The target is 2-amino-1-hydroxyethylphosphonate dioxygenase (glycine-forming) from Pseudomonadaceae.

Target sequence: MNAEEAVARLFELCRAQAGADYIGEAVSQLEHMVQAAELAQAEGADEELVLAAFCHDVGHFCAPLTEHNSMAGLGRVGHERVGAHWLRGLGFSERLAGLVASHVDAKRYLCWRDPQYLAGLSLASRQTLDWQGGPMSEAEAAAFETDPLFADSLRLRRWDEAAKVPGRPLPDLAELEALALRVRNV

Starting minibinder sequence: MSLAEEIARRIERLERRAKTASPKERYVISFEINALTIALIDVELNGELDERALRRAFRDLVERFSRVKDRRLRRRIRRSARRLLRELRRMAR

A model of the two together, with the target as the first chain:
């Protein structure tokens, strides 16, 4: 699959989420994705990390969600793994897929490491934590700290949690689409 | 019936079973639906199963779904993964 086709498939799917609720939150799914990308850009993240922030939740909607494969209506169990597989199938890098795959474990790590992070989770993020395996154990955290993606996974998770601001404009996706094409072509 | 239709029908049957399943059965069914969804993604993107990518994705799902204290449930997840791979290979022939 060439870069143009891969990016077209990604953005066709993402644009379809313009009216979809980000379940349990005050923003749409697409608003959440754009805000995460904007937070990454504002922090000076590289373009691949910006794209990872944009598409980290594609696993919720890259295939039909079923009632019985949902976290009590809060999204697909294991979406980070399904989404990472889908992005690899489009030919995106191992780093991008790895960041997407790790964003739930980054939440689990921060919940283990930082009591204020746990206390500050949105209601939806708190309710899904048990479905996702709960806070990390000490052994899990030690292993996660050795991951080459550790630092960027934590940055992505903080943007993910912050990308829930209602009432912000939803920009044209053309610049993100151009960014994705540059990332896919590397 | 196309391979994608066979996989989709398998998912529909699992959804029906889940309606009357115990919590532990629903957890295994949730794993199985994710695993079949991964296979459906391959067929939809490439027209066929990518066995190398599929085995990797199933390994990742098994790790994700094995984060439970119940050792018997963890064994069921591993067995289900192996069974689904065999079944998908048969469907693809």
């Amino acid at each position: 699959m060439n870069a143009e086709e891969a990016v077209a498939r990604l953005f066709e799917l993402c644009r379809a989420q313009a009216g979809a609720d980000y379940i349990g939150e005050a923003v749409s799914q697409l608003e959440h994705m754009v805000q995460a990308a904007e937070l990454a850009q504002a922090e000076g993240a590289d373009e691949e990390l910006v794209l990872a922030a944009f598409c980290h939740d594609v696993g919720h909607f890259c295939a039909p969600l079923t009632e019985h494969n949902s976290m009590a209506g809060l999204g697909r169990v294991g979406h980070e793994r399904v989404g990472a597989h889908w992005l690899r199938g489009l030919g995106f890098s191992e780093r991008l897929a790895g960041l997407v795959a790790s964003h739930v474990d980054a939440k689990r790590y921060l919940c283990w490491r930082d009591p204020q992070y746990l206390a500050g989770l949105s209601l939806a993020s708190r309710q899904t934590l048990d479905w996702q395996g709960g806070p990390m154990s000490e052994a899990e955290a030690a292993a996660f700290e050795t991951d080459p993606l550790f630092a960027d996974s934590l940055r992505l998770r903080r943007w993910d949690e912050a990308a829930k601001v209602p009432g912000r404009p939803l920009p044209d996706l053309a610049e993100l689409e151009a960014l994705a094409l540059r990332v896919r072509n590397v | 019936m196309s391979l994608a239709e066979e996989i989709a029908r398998r998912i529909e049957r699992l959804e029906r079973r889940a309606k009357t399943a115990s919590p532990k059965e629903r957890y295994v069914i949730s794993f199985e639906i994710n695993a079949l969804t991964i296979a459906l993604i391959d067929v939809e993107l490439n027209g066929e199963l990518d066995e190398r990518a599929l085995r990797r994705a199933f390994r990742d799902l098994v790790e994700r779904f094995s984060r439970v204290k119940d050792r018997r449930l963890r064994r069921r997840i591993r067995r289900s993964a192996r069974r689904l791979l065999r079944e998908l290979r048969r469907m693809a022939r």

All structures and binding effects here are computed rather than measured.

## Mutant 1: p.Ala57Gly

Ala57, in the binder's third helix, rests against target His85. The predicted consequence of removing its methyl group is a large gain in complex formation.

Gly57 only grazes His85. Glycine usually costs helix stability, but here the extra room may let the binder settle closer around the histidine. This mutant becomes the running best.

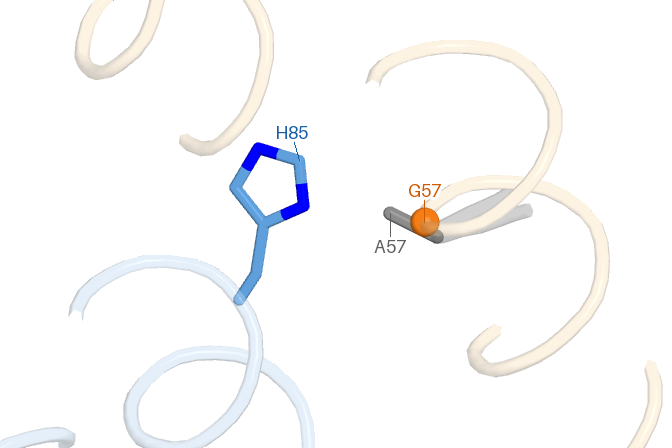
p.Ala57Gly beside target His85, with the old side chain in gray, the new in orange and target residues in blue. Throughout, dashed lines are the polar contacts of just the one model drawn; the description keeps to bonds found in a majority of the models.

## Mutant 2: p.Ile38Met/p.Phe65Tyr

Binder Ile38, in helix 2, touches target Val82 and His85, while binder Phe65, in helix 3, leans on target Val77. Under these mutations, predicted binding is better.

Met38 keeps the old contacts, including a backbone hydrogen bond to His85, and also reaches target Arg81. Tyr65 adds a hydrogen bond to the Val77 backbone, and binder Ser30 gains one to the backbone of target Leu74. Methionine's flexible reach or tyrosine's hydroxyl could be helping, and both mutations are carried forward.

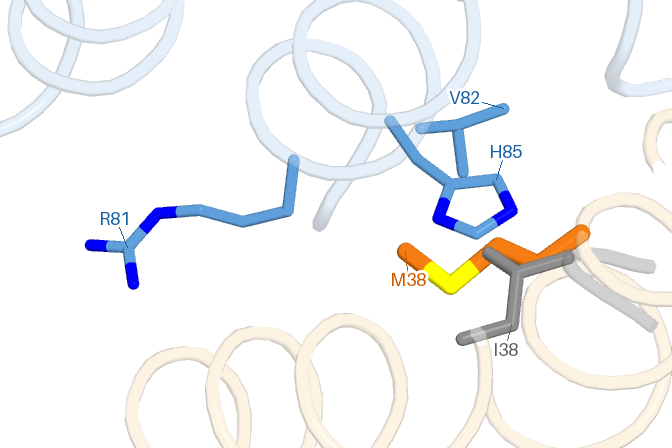
p.Ile38Met with target Arg81, Val82 and His85.

## Mutant 3: p.Ile41Val/p.Leu73Val

Binder Ile41, in helix 2, nestles against target Cys62, His85 and Trp86; binder Leu73, in helix 4, has no lasting target contact. Relative to the running best, the pair is predicted to be neutral for binding.

Val41 loses Cys62 but keeps both aromatic partners, which may be the ones that matter. Val73 stays out of the interface. Neither mutation is kept.

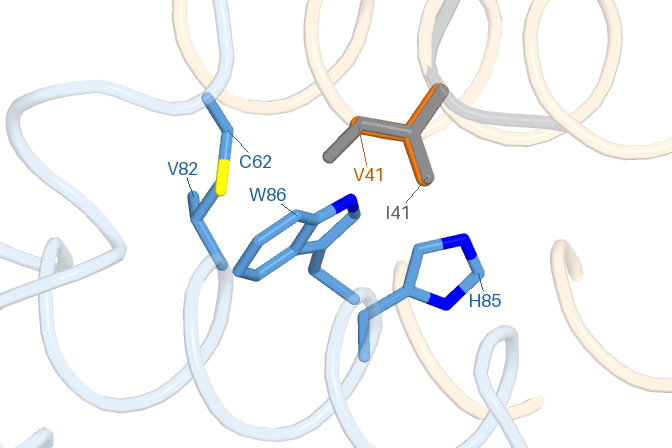
p.Ile41Val with target Cys62, Val82, His85 and Trp86.

## Mutant 4: p.Met38Tyr

Binder Met38 lies across target Arg81, Val82 and His85. So here's the deal with the tyrosine variant: it is predicted to bind worse.

Tyr38 keeps those partners and even hydrogen-bonds to the Arg81 backbone. However, the binder shifts, losing its bonds to the backbones of target Leu74 and Gln132. The rigid ring probably fits less easily than a flexible chain, so Met38 stays.

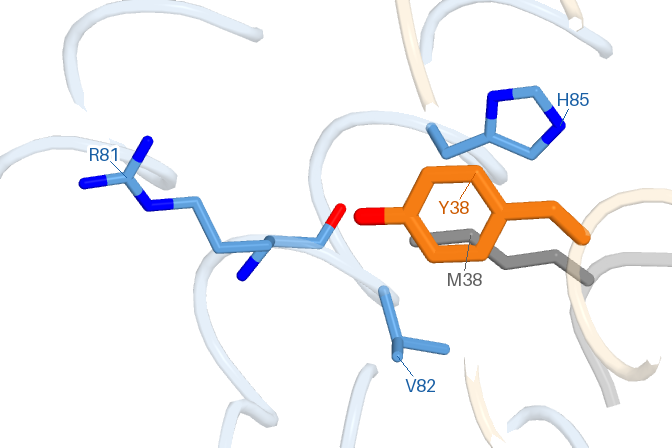
p.Met38Tyr with target Arg81, Val82 and His85.

## Mutant 5: p.Ile41Asn/p.Arg64His

Binder Ile41 covers target Cys62, His85 and Trp86. Binder Arg64, in helix 3, forms salt bridges with target Glu80 and Asp105. As for this pair of mutations, the binder ends up with weaker predicted binding.

Asn41 touches only Trp86, and His64 hydrogen-bonds to Glu80 but makes neither salt bridge. Lost hydrophobic packing, lost charge pairing or both could be responsible. The running best stands.

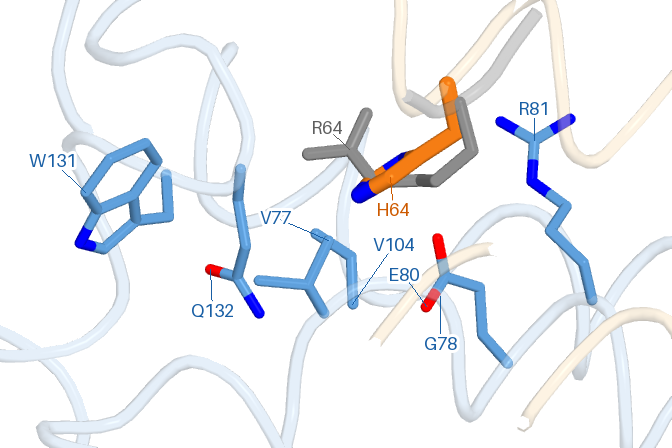
p.Arg64His among target residues including Glu80, Arg81, Trp131 and Gln132.

## Mutant 6: p.Glu63Tyr

Binder Glu63, in helix 3, pairs with target Arg81 but sits near the like charge of target Asp105. With p.Glu63Tyr, computed binding comes out about equal to the running best.

Tyr63 lies against both residues and hydrogen-bonds to Asp105. Those contacts and the relief from repulsion may offset the lost salt bridge. Glu63 stays.

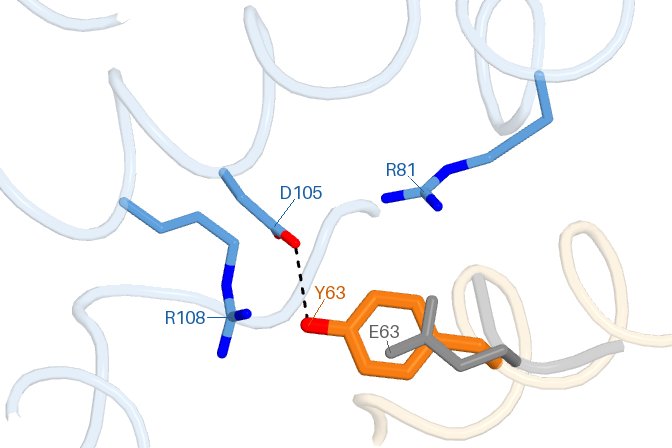
p.Glu63Tyr with target Arg81, Asp105 and Arg108.

## Mutant 7: p.Arg67Met

Arg67, in a binder loop, forms a salt bridge with target Asp105, close to the positive target residues Arg81 and Arg108. Swapping in methionine makes no real difference to predicted complex formation.

Met67 merely brushes this patch. Attraction and repulsion disappear together and may roughly cancel. The mutation is not kept.

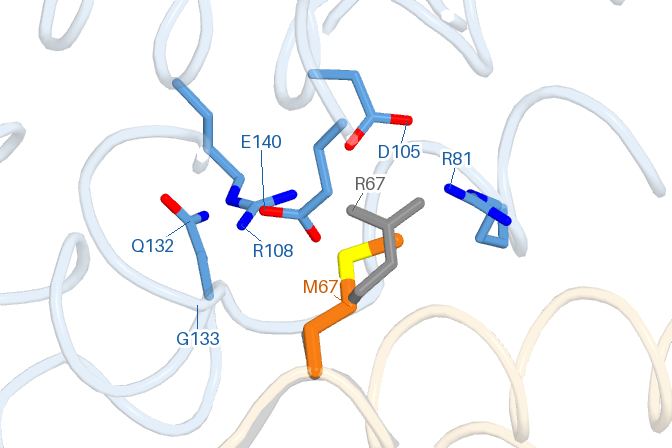
p.Arg67Met near target residues including Arg81, Asp105 and Arg108.

## Mutant 8: p.Tyr65His

Binder Tyr65 rests on target Val77 and hydrogen-bonds to its backbone. Under p.Tyr65His, modelled binding is essentially unaffected.

His65 hardly reaches Val77 and the bond is gone, although binder Arg67 gains one to the backbone of target Gln132. The tyrosine's hydrogen bond therefore looks dispensable. The running best is unchanged.

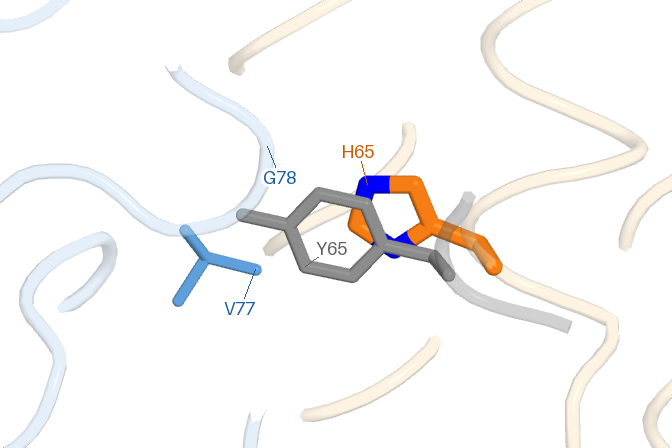
p.Tyr65His with target Val77 and Gly78.

## Mutant 9: p.Tyr27Gln/p.Thr37Trp

In binder helix 2, Tyr27 touches target Trp131 and Thr37 skims target Val82. These mutations are expected to be neutral for binding relative to the running best.

Gln27 lets go of the target, Trp37 reaches target Ala63 and Pro64, and the binder shifts. New packing may replace the old, or neither contact may matter much. Both mutations are dropped.

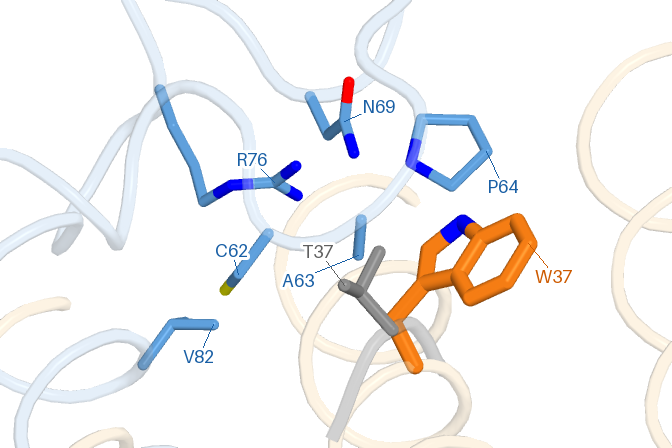
p.Thr37Trp near target residues including Ala63, Pro64 and Val82.

## Mutant 10: p.Glu15Ile/p.Leu45Glu

Binder Glu15, in helix 1, grazes target Leu65 and His68. Binder Leu45, in helix 2, tucks against target Arg9, Gly89 and Leu90. Here's the deal with this variant: it is predicted to bind far worse.

The binder docks differently, with Ile15 making no stable contact and Glu45 just brushing target Asn69. A plausible cause is the cost of burying a charge where leucine sat, though the two mutations cannot be separated. Neither is kept.

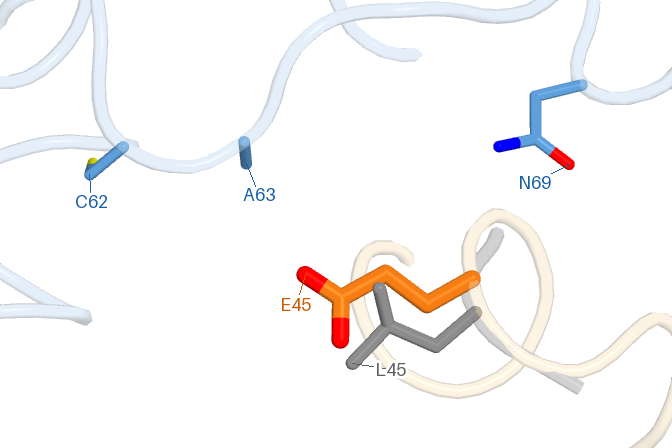
p.Leu45Glu with target Cys62, Ala63 and Asn69, the old binder overlaid on the new pose.

## Mutant 11: p.Tyr27Gln/p.Glu44Asp

Binder Tyr27 meets target Trp131, while Glu44, further along the same helix, only just reaches target Arg9. As for these mutations, the binder ends up predicted to bind about as well as before.

Gln27 again loses contact, and Asp44 forms a salt bridge with Arg9. Such bridges often add little when water competes for the charges, which may apply here. The running best stands.

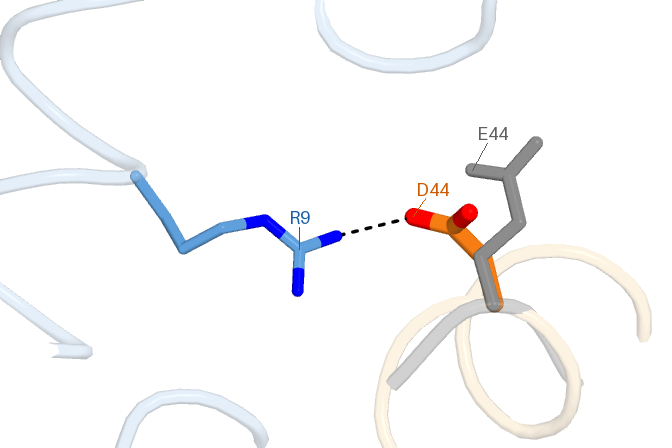
p.Glu44Asp with target Arg9.

## Mutant 12: p.Glu63Lys

This mutation reverses the charge of binder Glu63, which pairs with target Arg81 near target Asp105. With p.Glu63Lys, predicted binding comes out level with the running best.

Lys63 finds no steady partner. Together with the tyrosine result, this suggests that the salt bridge contributes little overall. Glu63 remains.

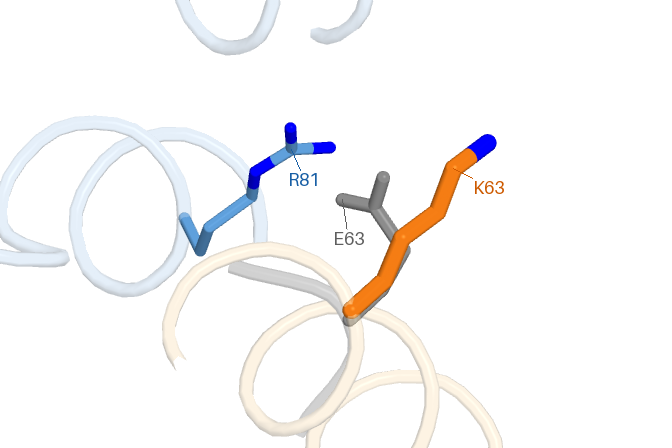
p.Glu63Lys with target Arg81.

## Mutant 13: p.Arg26Val/p.Leu73Ser

Binder Arg26, in helix 2, lightly touches target Met71 and Leu74, and binder Leu73 lies outside the interface. The computed consequence for complex formation is no appreciable change.

Val26 sits against both hydrophobic target residues, while Ser73 has no lasting target contact. Valine suits that patch chemically, but the site may be too peripheral to matter. Neither mutation is kept.

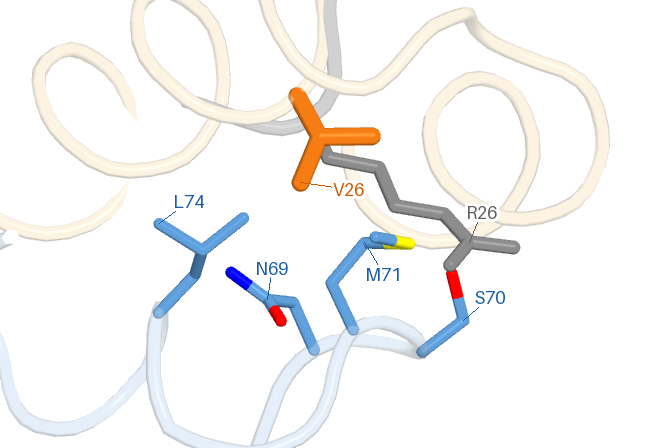
p.Arg26Val with target Asn69, Ser70, Met71 and Leu74.

## Mutant 14: p.Ala53Val/p.Tyr65Ile

In binder helix 3, Ala53 grazes target His85 and Tyr65 holds target Val77. Under this pair, predicted binding is far worse.

Val53 still only grazes His85, and Ile65 loses Val77. The contacts do not explain so large a drop, since His65 gave up nearly as much. Both new residues branch close to the backbone, which may strain the helix, or valine may hinder a close approach to His85. Both are dropped.

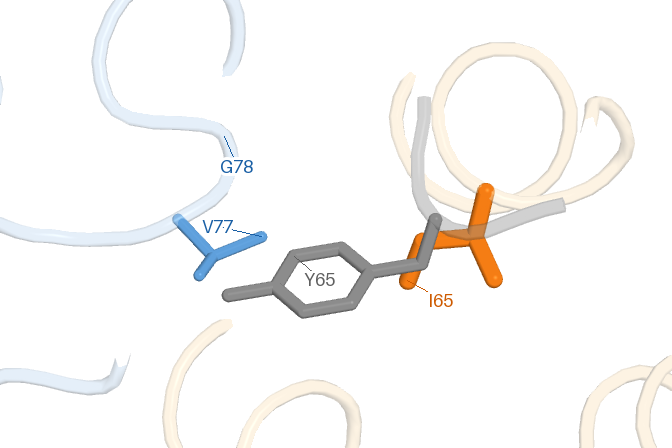
p.Tyr65Ile with target Val77 and Gly78.

## Mutant 15: p.Arg56Tyr/p.Tyr65Asn

Binder Arg56, in helix 3, lies along target Arg88 and forms a salt bridge with target Glu94; binder Tyr65 contacts target Val77. Relative to the running best, the pair is predicted to be detrimental to binding.

Tyr56 still touches Arg88 but loses Glu94, and Asn65 scarcely meets Val77. Binder Asp60 also trades its salt bridge with Arg88 for one with target Arg81. Disturbing this charge network may contribute to the loss. The running best stands.

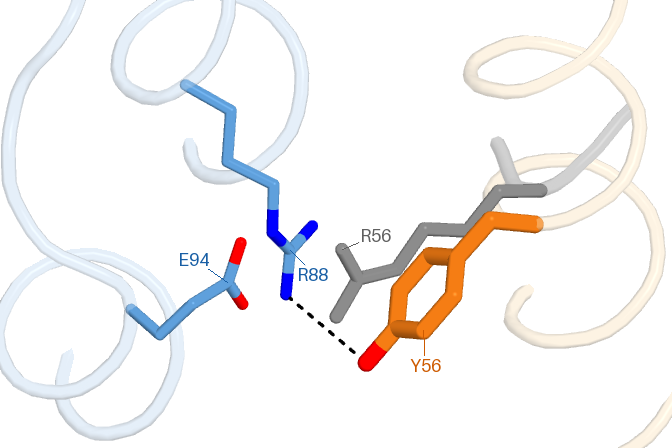
p.Arg56Tyr with target Arg88 and Glu94.

## Mutant 16: p.Tyr27Ala

Binder Tyr27 sets its ring against target Trp131. So here's the deal with the alanine variant: its predicted binding is about the same.

Ala27 makes no lasting contact, while binder Ser30, Ile33 and Asn34 pick up target Asn69. As the glutamine mutants also suggest, the ring seems optional. The mutation is not kept.

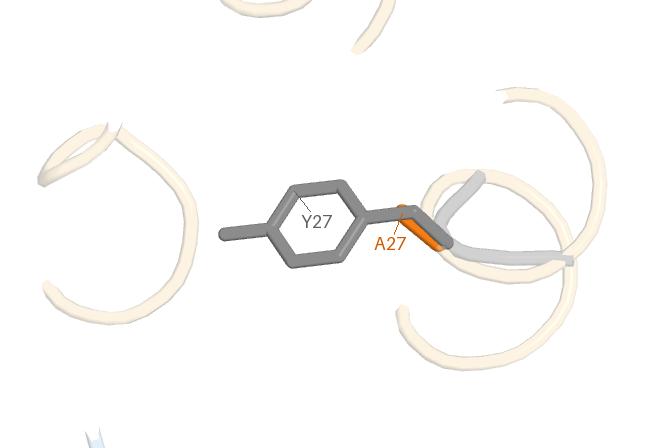
p.Tyr27Ala, with the old binder overlaid on the new pose and no target residue near enough to draw.

## Mutant 17: p.Tyr65Asn

This time binder Tyr65, the partner of target Val77, changes to asparagine alone. As for p.Tyr65Asn, the binder ends up with about the same predicted binding as before.

Asn65 leaves the target and the binder shifts, bringing its Glu15 and Ala18 onto target His68, which may compensate. The loss in mutant 15 thus probably reflects p.Arg56Tyr, alone or in combination. Tyr65 stays.

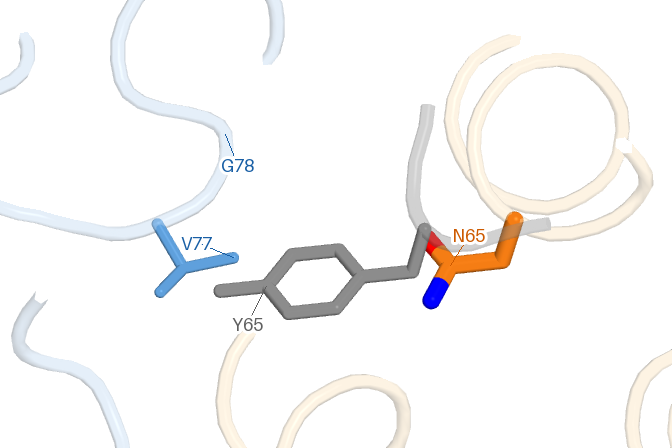
p.Tyr65Asn with target Val77 and Gly78.

## What this target wants

The best design overall is mutant 2, carrying p.Ile38Met/p.Ala57Gly/p.Phe65Tyr, and it is predicted to bind far better than the starting design.

Final sequence: MSLAEEIARRIERLERRAKTASPKERYVISFEINALTMALIDVELNGELDERALRRGFRDLVERYSRVKDRRLRRRIRRSARRLLRELRRMAR

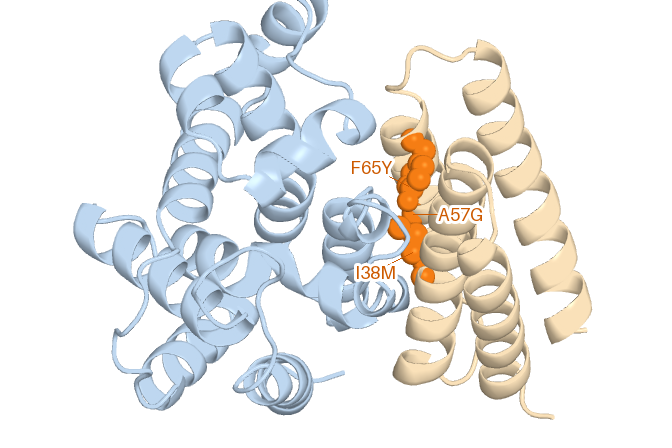
The final complex, with the target in pale blue, the binder in pale orange and side chains that differ from the start as orange spheres.

The predictions favor a binder whose second and third helices fit closely around the target helix bearing Arg81, Val82 and His85. The clearest preference is for glycine at binder position 57, facing His85. Flexible methionine suits position 38 better than bulky tyrosine. Binder Asn34 and Asp42 hydrogen-bond to target Val77 and His85, respectively, though no mutant tests them.

Paired mutations point, less certainly, to hydrophobic side chains at binder positions 41 (isoleucine or valine) and 45 (leucine). They also favor arginine at 56, facing target Glu94, and at 64, facing target Glu80 and Asp105.

Binder positions 26, 27, 37, 44, 63, 67 and 73 tolerate the substitutions tried, and 65 accepts histidine or asparagine, so an extra contact need not mean better predicted binding. The predictions argue against crowding target His85, putting polar or charged residues at binder positions 41 and 45, removing the arginines at 56 and 64, and combining valine at 53 with isoleucine at 65.